# Mutations in a minibinder against a four helix bundle protein from Robertkochia

Target sequence: MNHLEIKSFEFSLNIVKFCKGLATEQKEYIISKQLLKSGTAIGANYREAAYAESRADFIHKMCISQKECNETIYWLDILQRSNDYDEEFQKQLKEEATVLMKLISKTILTAKRNRKAQKI

Starting binder sequence: GESSSELVEWLIQQLENAVKEYRKKGKNNDEIFEKLMEDLFEILESFETLSPKDINEFFKRLKDFLKRI

Folding the sequences together gives this model.
């Protein structure tokens, strides 16, 4: 079973749960909307990469997932400095997003190396 | 397969119908987002029996849905 598939799915569920609390309990709608979109897009774009038509297409779709992960970390960083809602859950989400970023980045680097080796 | 895809389509349709009803009741966009998050969370609580494939398909369709609201 693929670690990235499992972790990106678990992260999406945690993002929805956190954004629900942020919206309903804190009436915070700006960052929660951004987090919902970017945080759940990580797994969605990773899943799209599984149907890639080529290695180049796979790399492009994984780069989209990477960009969504980076945006998610950005919003979590802003939230951490502006809102103390559920600070432990915020920390958990940041740790999970950081792990996802490392896995996605490694996957992209491996795919780029294999594409180069195949051309040789 | 097809029955799993039909479930995801049905779930997304429930969210679309809910948003239409919230707008009909005169809720503003922030109120709609709040109610939508409650609806979405209830759907996800039922996901314990769904495959990772179905859940990823749901999030793919959810992304498109969120662009419209």
């Amino acid at each position: 079973m693929n670690h990235l598939e499992i972790k990106s799915f678990e992260f999406s569920l945690n993002i929805v749960k956190f954004c629900k609390g942020l919206a309903t309990e804190q009436k915070e709608y700006i960052i929660s909307k951004q987090l919902l979109k970017s945080g759940t897009a990580i797994g969605a774009n990773y899943r799209e990469a599984a149907y890639a038509e080529s290695r180049a297409d796979f790399i492009h779709k994984m780069c989209i997932s990477q960009k969504e992960c980076n945006e998610t970390i950005y919003w979590l960083d802003i939230l951490q400095r502006s809102n103390d809602y559920d600070e432990e859950f915020q920390k958990q989400l940041k740790e999970e997003a950081t792990v996802l970023m490392k896995l996605i980045s490694k996957t992209i680097l491996t795919a780029k190396r294999n594409r180069k080796a195949q051309k040789i | 397969g097809e029955s799993s895809s039909e479930l995801v389509e049905w779930l997304i349709q429930q969210l679309e119908n809910a948003v239409k009803e919230y707008r009909k009741k005169g809720k503003n966009n922030d109120e709609i987002f709040e109610k939508l998050m409650e609806d979405l969370f209830e759907i996800l609580e039922s996901f314990e029996t769904l495959s990772p494939k179905d859940i990823n398909e749901f999030f793919k369709r959810l992304k498109d849905f969120l662009k419209r609201i």

All structures and binding outcomes described here are computed, and none has been measured.

## Step 1: F to Q at position 33

Changing F to Q at position 33, in binder helix 2, reduces predicted binding. The ring lies against target A23, S32, K33 and L36, whereas glutamine only grazes K33. A smaller, polar side chain probably cannot cover this patch, and F33 stays.

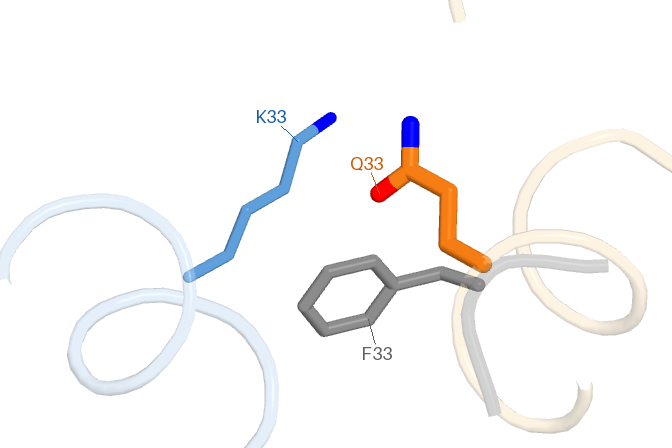
F to Q at position 33 near target K33, with the old binder overlaid on the new pose, the old side chain gray, the new one orange and target residues blue. Only one of the repeated predictions is pictured each time, with dashes for its possible hydrogen bonds; the discussion ignores those that don't recur across predictions.

## Step 2: M to V at position 37

With M to V at position 37, in helix 2, the modelled interface improves. Valine keeps methionine's contacts with target C19 and K20 but gives up V16 and L36, while binder F59 gains target F9 and binder K63 gains target A44. The shorter side chain may let helix 3 settle closer. This becomes the running best.

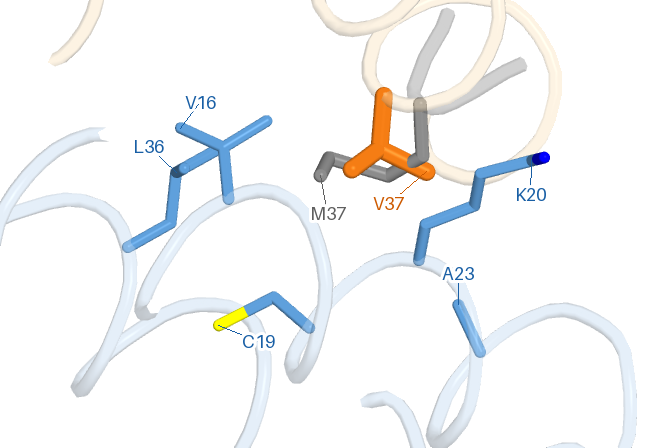
M to V at position 37, with target V16, C19, K20, A23 and L36.

## Step 3: D to L at position 30, L to K at 40, L to A at 62

Predicted affinity falls sharply, and the variant cannot be placed reliably on the target. Beforehand, binder D30 meets target Y29, L40 rests against target V16 and L36, and L62 skims target T40. Putting a charge on the nonpolar V16 and L36 is a plausible cause, but the mutations are not separated. None is kept.

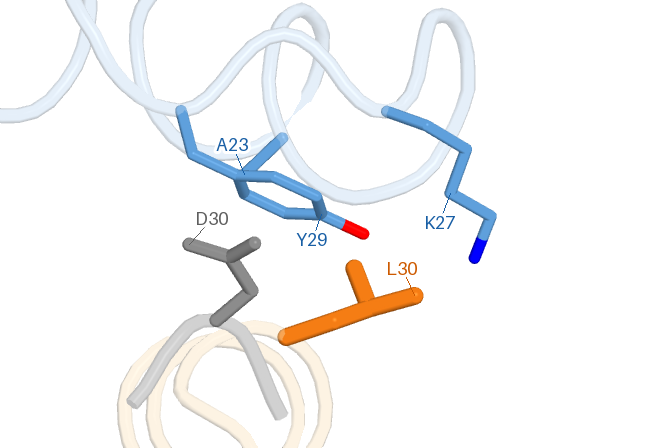
D to L at position 30, with the variant overlaid on the earlier pose, near target A23, K27 and Y29.

## Step 4: P to I at position 52, K to D at 67

This pair is predicted to strengthen binding and enters the running best. Neither original residue has a lasting target contact. I52, in the loop before helix 3, now brushes target E5 and R47, and D67, in helix 3, forms a salt bridge with target K37. Reversing the charge beside a target lysine makes chemical sense, although either mutation could account for the gain.

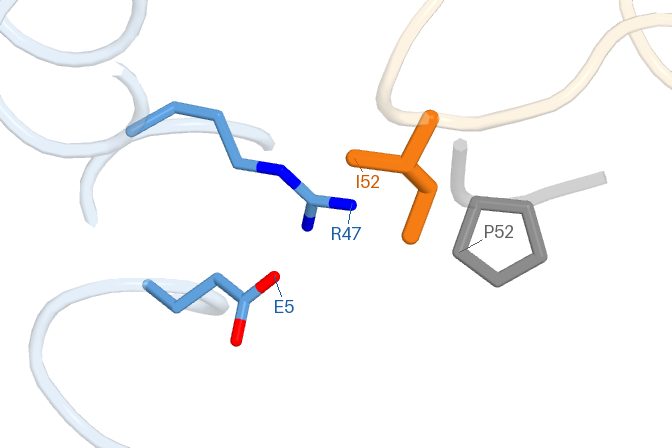
P to I at position 52, with target E5 and R47.

## Step 5: K to G at position 60

Predicted binding is essentially unchanged by K to G at position 60, in helix 3. The lysine's salt bridge with target E48 disappears, and glycine makes only a glancing contact with target A44. The bridge therefore seems to contribute little. The running best stays as it is.

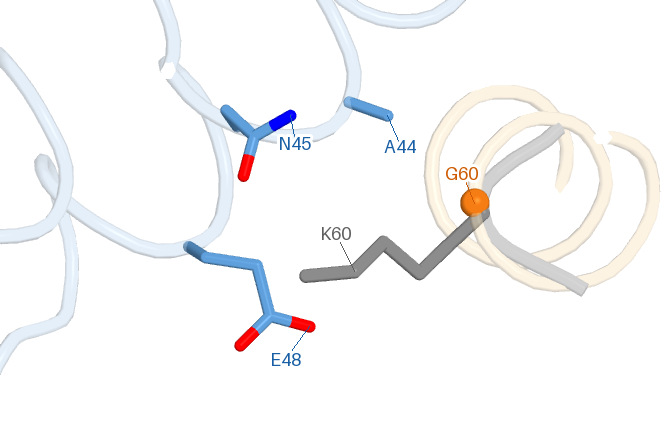
K to G at position 60, with target A44, N45 and E48.

## Step 6: N to L at position 56

The modelled interface holds level after N to L at position 56, in helix 3. Asparagine touches target A44 and R47, while leucine touches F9, G43 and R47. Reaching the aromatic ring brings no clear benefit alone, and the mutation is not adopted here.

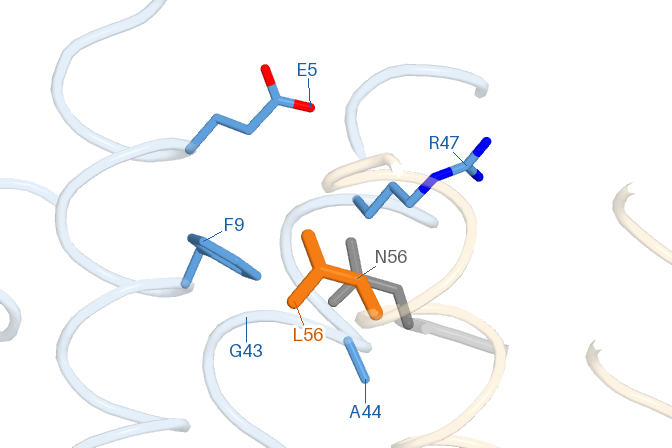
N to L at position 56, with target F9, G43, A44 and R47.

## Step 7: N to L at position 56, K to G at 60, K to Q at 63

Together these helix 3 mutations improve predicted binding, and all join the running best. L56 and G60 make the same contacts as they do singly. Q63 keeps the lysine's contact with target A41 and trades a salt bridge with target E68 for a hydrogen bond to target T40. Since the other two are neutral separately, the gain may come from Q63 or from the combination.

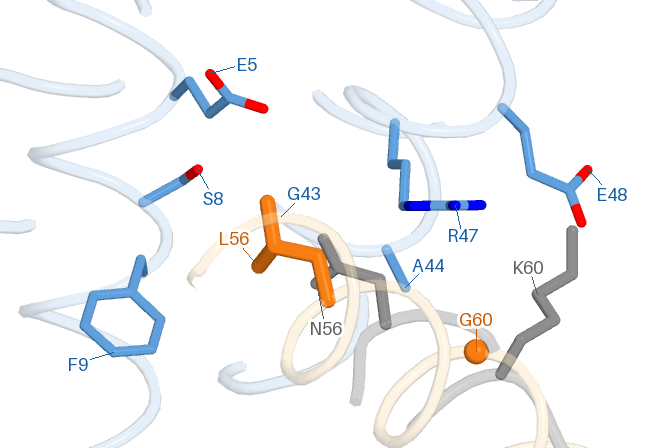
N to L at position 56 and K to G at 60, with target F9, G43, A44, R47 and E48.

## Step 8: E to Q at position 38, L to Y at 44, Q to L at 63

The modelled interface deteriorates severely, leaving no trustworthy pose, and the set is dropped. In the running best, binder E38 lies against target K20 and T24, and L44 against target L13 and V16. Tyrosine may crowd that nonpolar site, and leucine cannot reproduce the hydrogen bond from binder Q63 to target T40. The share of each mutation is unknown.

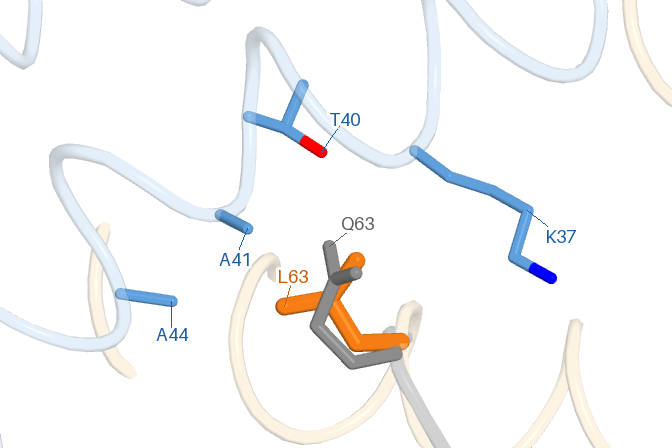
Q to L at position 63, with target K37, T40, A41 and A44.

## Step 9: I to T at position 52

Predicted affinity falls with I to T at position 52. In the running best, this loop isoleucine contacts target M1, E5 and F9, and threonine retains only E5 and F9. The larger, nonpolar side chain probably covers this end of the target helix better, so I52 remains.

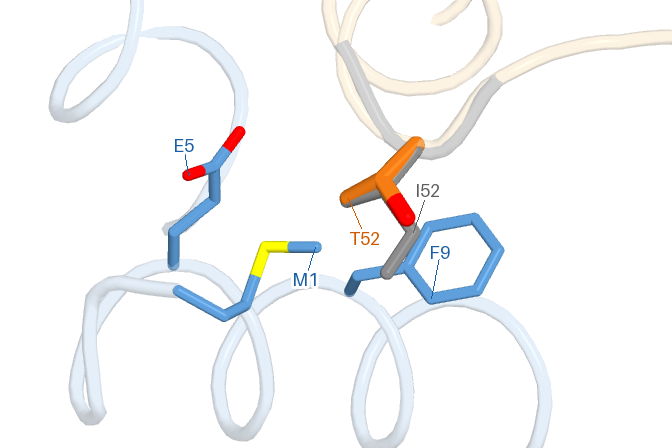
I to T at position 52, with target M1, E5 and F9.

## Step 10: E to S at position 21, F to Y at 41, K to S at 53, I to A at 55

Predicted affinity rises, and this variant becomes the running best. Position 21, in helix 1, has no persistent target contact with either residue. Y41, in helix 2, adds target V16 to the phenylalanine's contacts with K17 and K20. In helix 3, S53 loses the lysine's salt bridge with target E5 but keeps the backbone hydrogen bond to target R47 and adds further hydrogen bonding there. A55 touches target F9 as isoleucine does. Binder I69 also gains a backbone hydrogen bond to target K33. No single mutation can be credited.

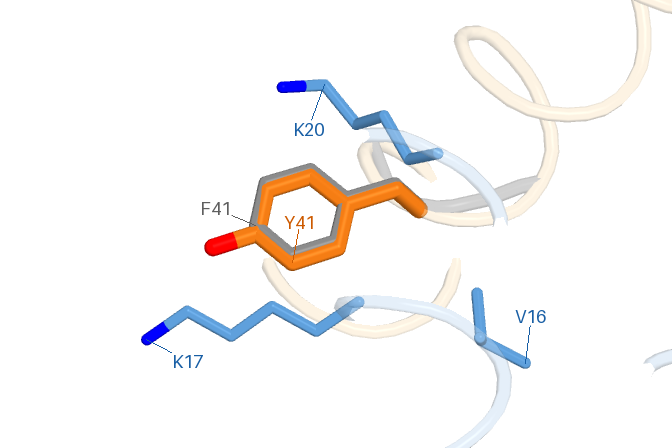
F to Y at position 41, with target V16, K17 and K20.

## Step 11: L to Y at position 40, I to E at 69

These mutations are predicted to weaken binding greatly, with no dependable placement of the binder, and are discarded. Binder L40 sits against target V16 and L36, where tyrosine may be too bulky. The terminal I69 bonds to target K33 through backbone, which glutamate could in principle preserve. Suspicion thus falls on position 40, as in step 3, though it is never changed alone.

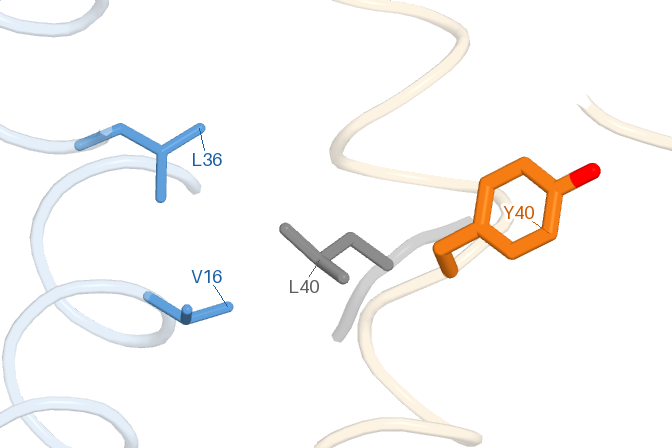
L to Y at position 40, with target V16 and L36.

## Step 12: L to R at position 56

Predicted binding is strongly reduced by L to R at position 56. Arginine gains a salt bridge with target E5 and a backbone hydrogen bond to target R47, but loses leucine's contacts with target F9 and G43. Binder I52 also leaves F9, and binder S53 loses its backbone bond to R47. Since asparagine and leucine are both tolerated, a long, positive side chain beside R47 probably disturbs the local fit. L56 is retained.

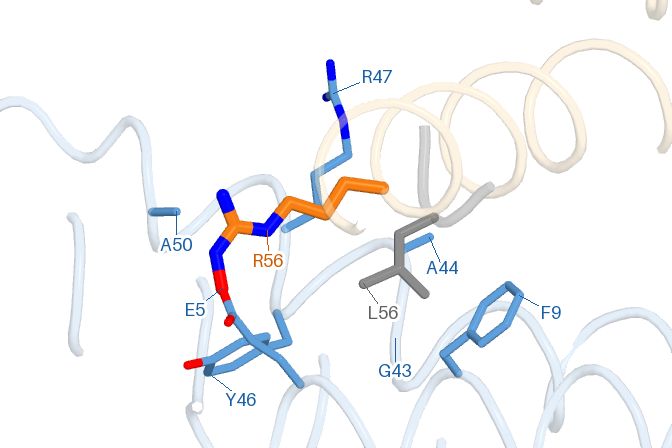
L to R at position 56, with target E5, F9, G43 and R47.

## Step 13: F to W at position 59, L to W at 66

With these two helix 3 tryptophans, predicted affinity falls steeply. W59 adds target L13 and A44 to the phenylalanine's S12, V16 and T40, and W66 meets target L36 and K37 as leucine does. However, binder L40 loses target L36, and the hydrogen bonds from binder Q63 to the target K37 backbone and from binder I69 to target K33 disappear. One or both rings may wedge the surfaces apart, and neither is kept.

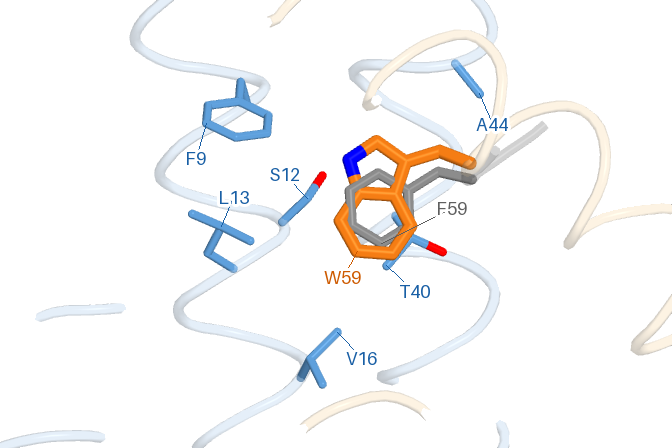
F to W at position 59, with target S12, L13, V16, T40 and A44.

## Step 14: F to V at position 65

The modelled interface improves with F to V at position 65, in helix 3, and the mutation is carried forward. Neither residue touches the target consistently, and binder E38 loses its contact with target K20. The contacts do not explain the gain.

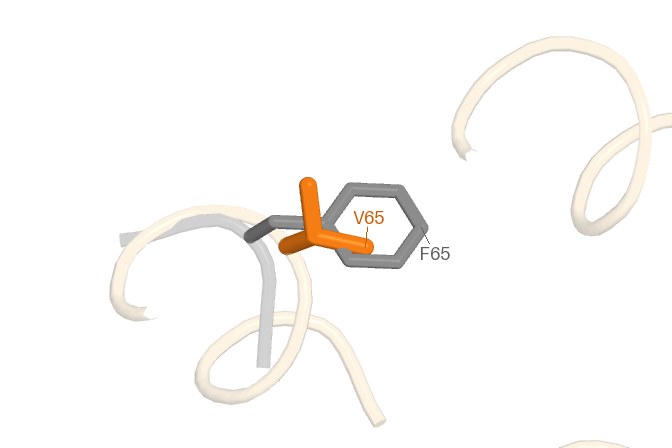
F to V at position 65, with no target residue close enough to be drawn.

## Step 15: E to L at position 2, D to N at 30, L to I at 66

Predicted binding is about the same, so the running best stands. Position 2 makes no lasting target contact either way, and N30 meets target Y29 as aspartate does. I66 adds target K33 to leucine's L36 and K37, while binder F33 loses target Y29. The negative charge at position 30 appears dispensable.

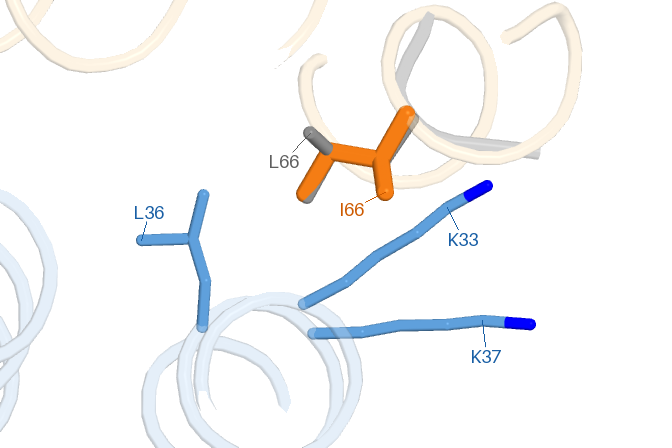
L to I at position 66, with target K33, L36 and K37.

## Step 16: E to Q at position 45, L to I at 66

Predicted affinity holds steady, and neither mutation is adopted. Position 45, in helix 2, has no regular target partner before or after. I66 again adds target K33 while binder F33 loses target Y29, suggesting an even trade between two similar aliphatic residues.

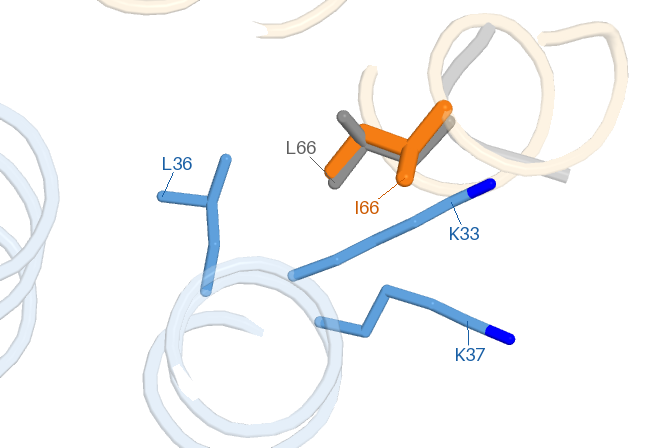
L to I at position 66, beside target K33, L36 and K37.

## The final design

The best design overall comes from step 14 and carries the mutations of steps 2, 4, 7, 10 and 14. Its interface is modelled with confidence, and its predicted binding is far better than that of the starting design.

Final binder sequence: GESSSELVEWLIQQLENAVKSYRKKGKNNDEIFEKLVEDLYEILESFETLSISDALEFFGRLQDVLDRI

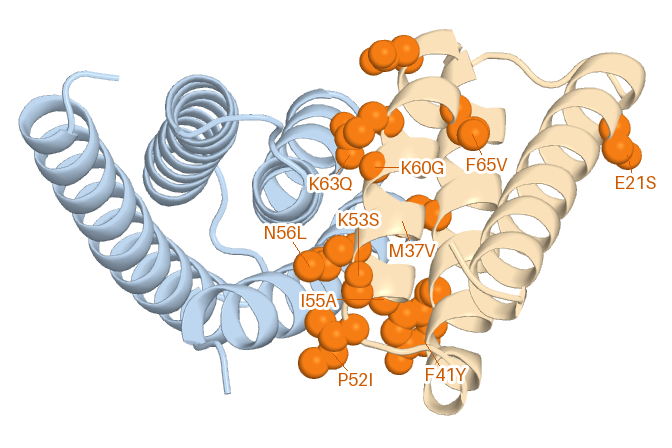
The final complex, with the target pale blue, the binder pale orange and side chains that differ from the start as orange spheres.

## What the target favors

The predictions favor a closely fitted, largely nonpolar face on binder helices 2 and 3. Single mutations support phenylalanine at position 33 against target A23, S32, K33 and L36, a compact valine at 37 beside target K20, and isoleucine at 52 near target F9. The final interface also rests on binder L40, Y41, L44 and F59 around target V16, and on binder L56 near target F9. Position 66 accepts leucine or isoleucine, and valine is preferred to phenylalanine at 65 for reasons that remain unclear.

Polar partners accompany the gains, although none is tested alone: binder S53 for target R47, Q63 for target T40 and D67 for target K37. Binder E34 and E57 also pair with target K27 and R47, respectively.

The predictions disfavor glutamine at 33, threonine at 52 and arginine at 56. Combined mutations also caution against charge at 40 and larger aromatic residues at 40, 44, 59 and 66. An added salt bridge or a wider contact is not favored when it comes at the expense of the surrounding fit.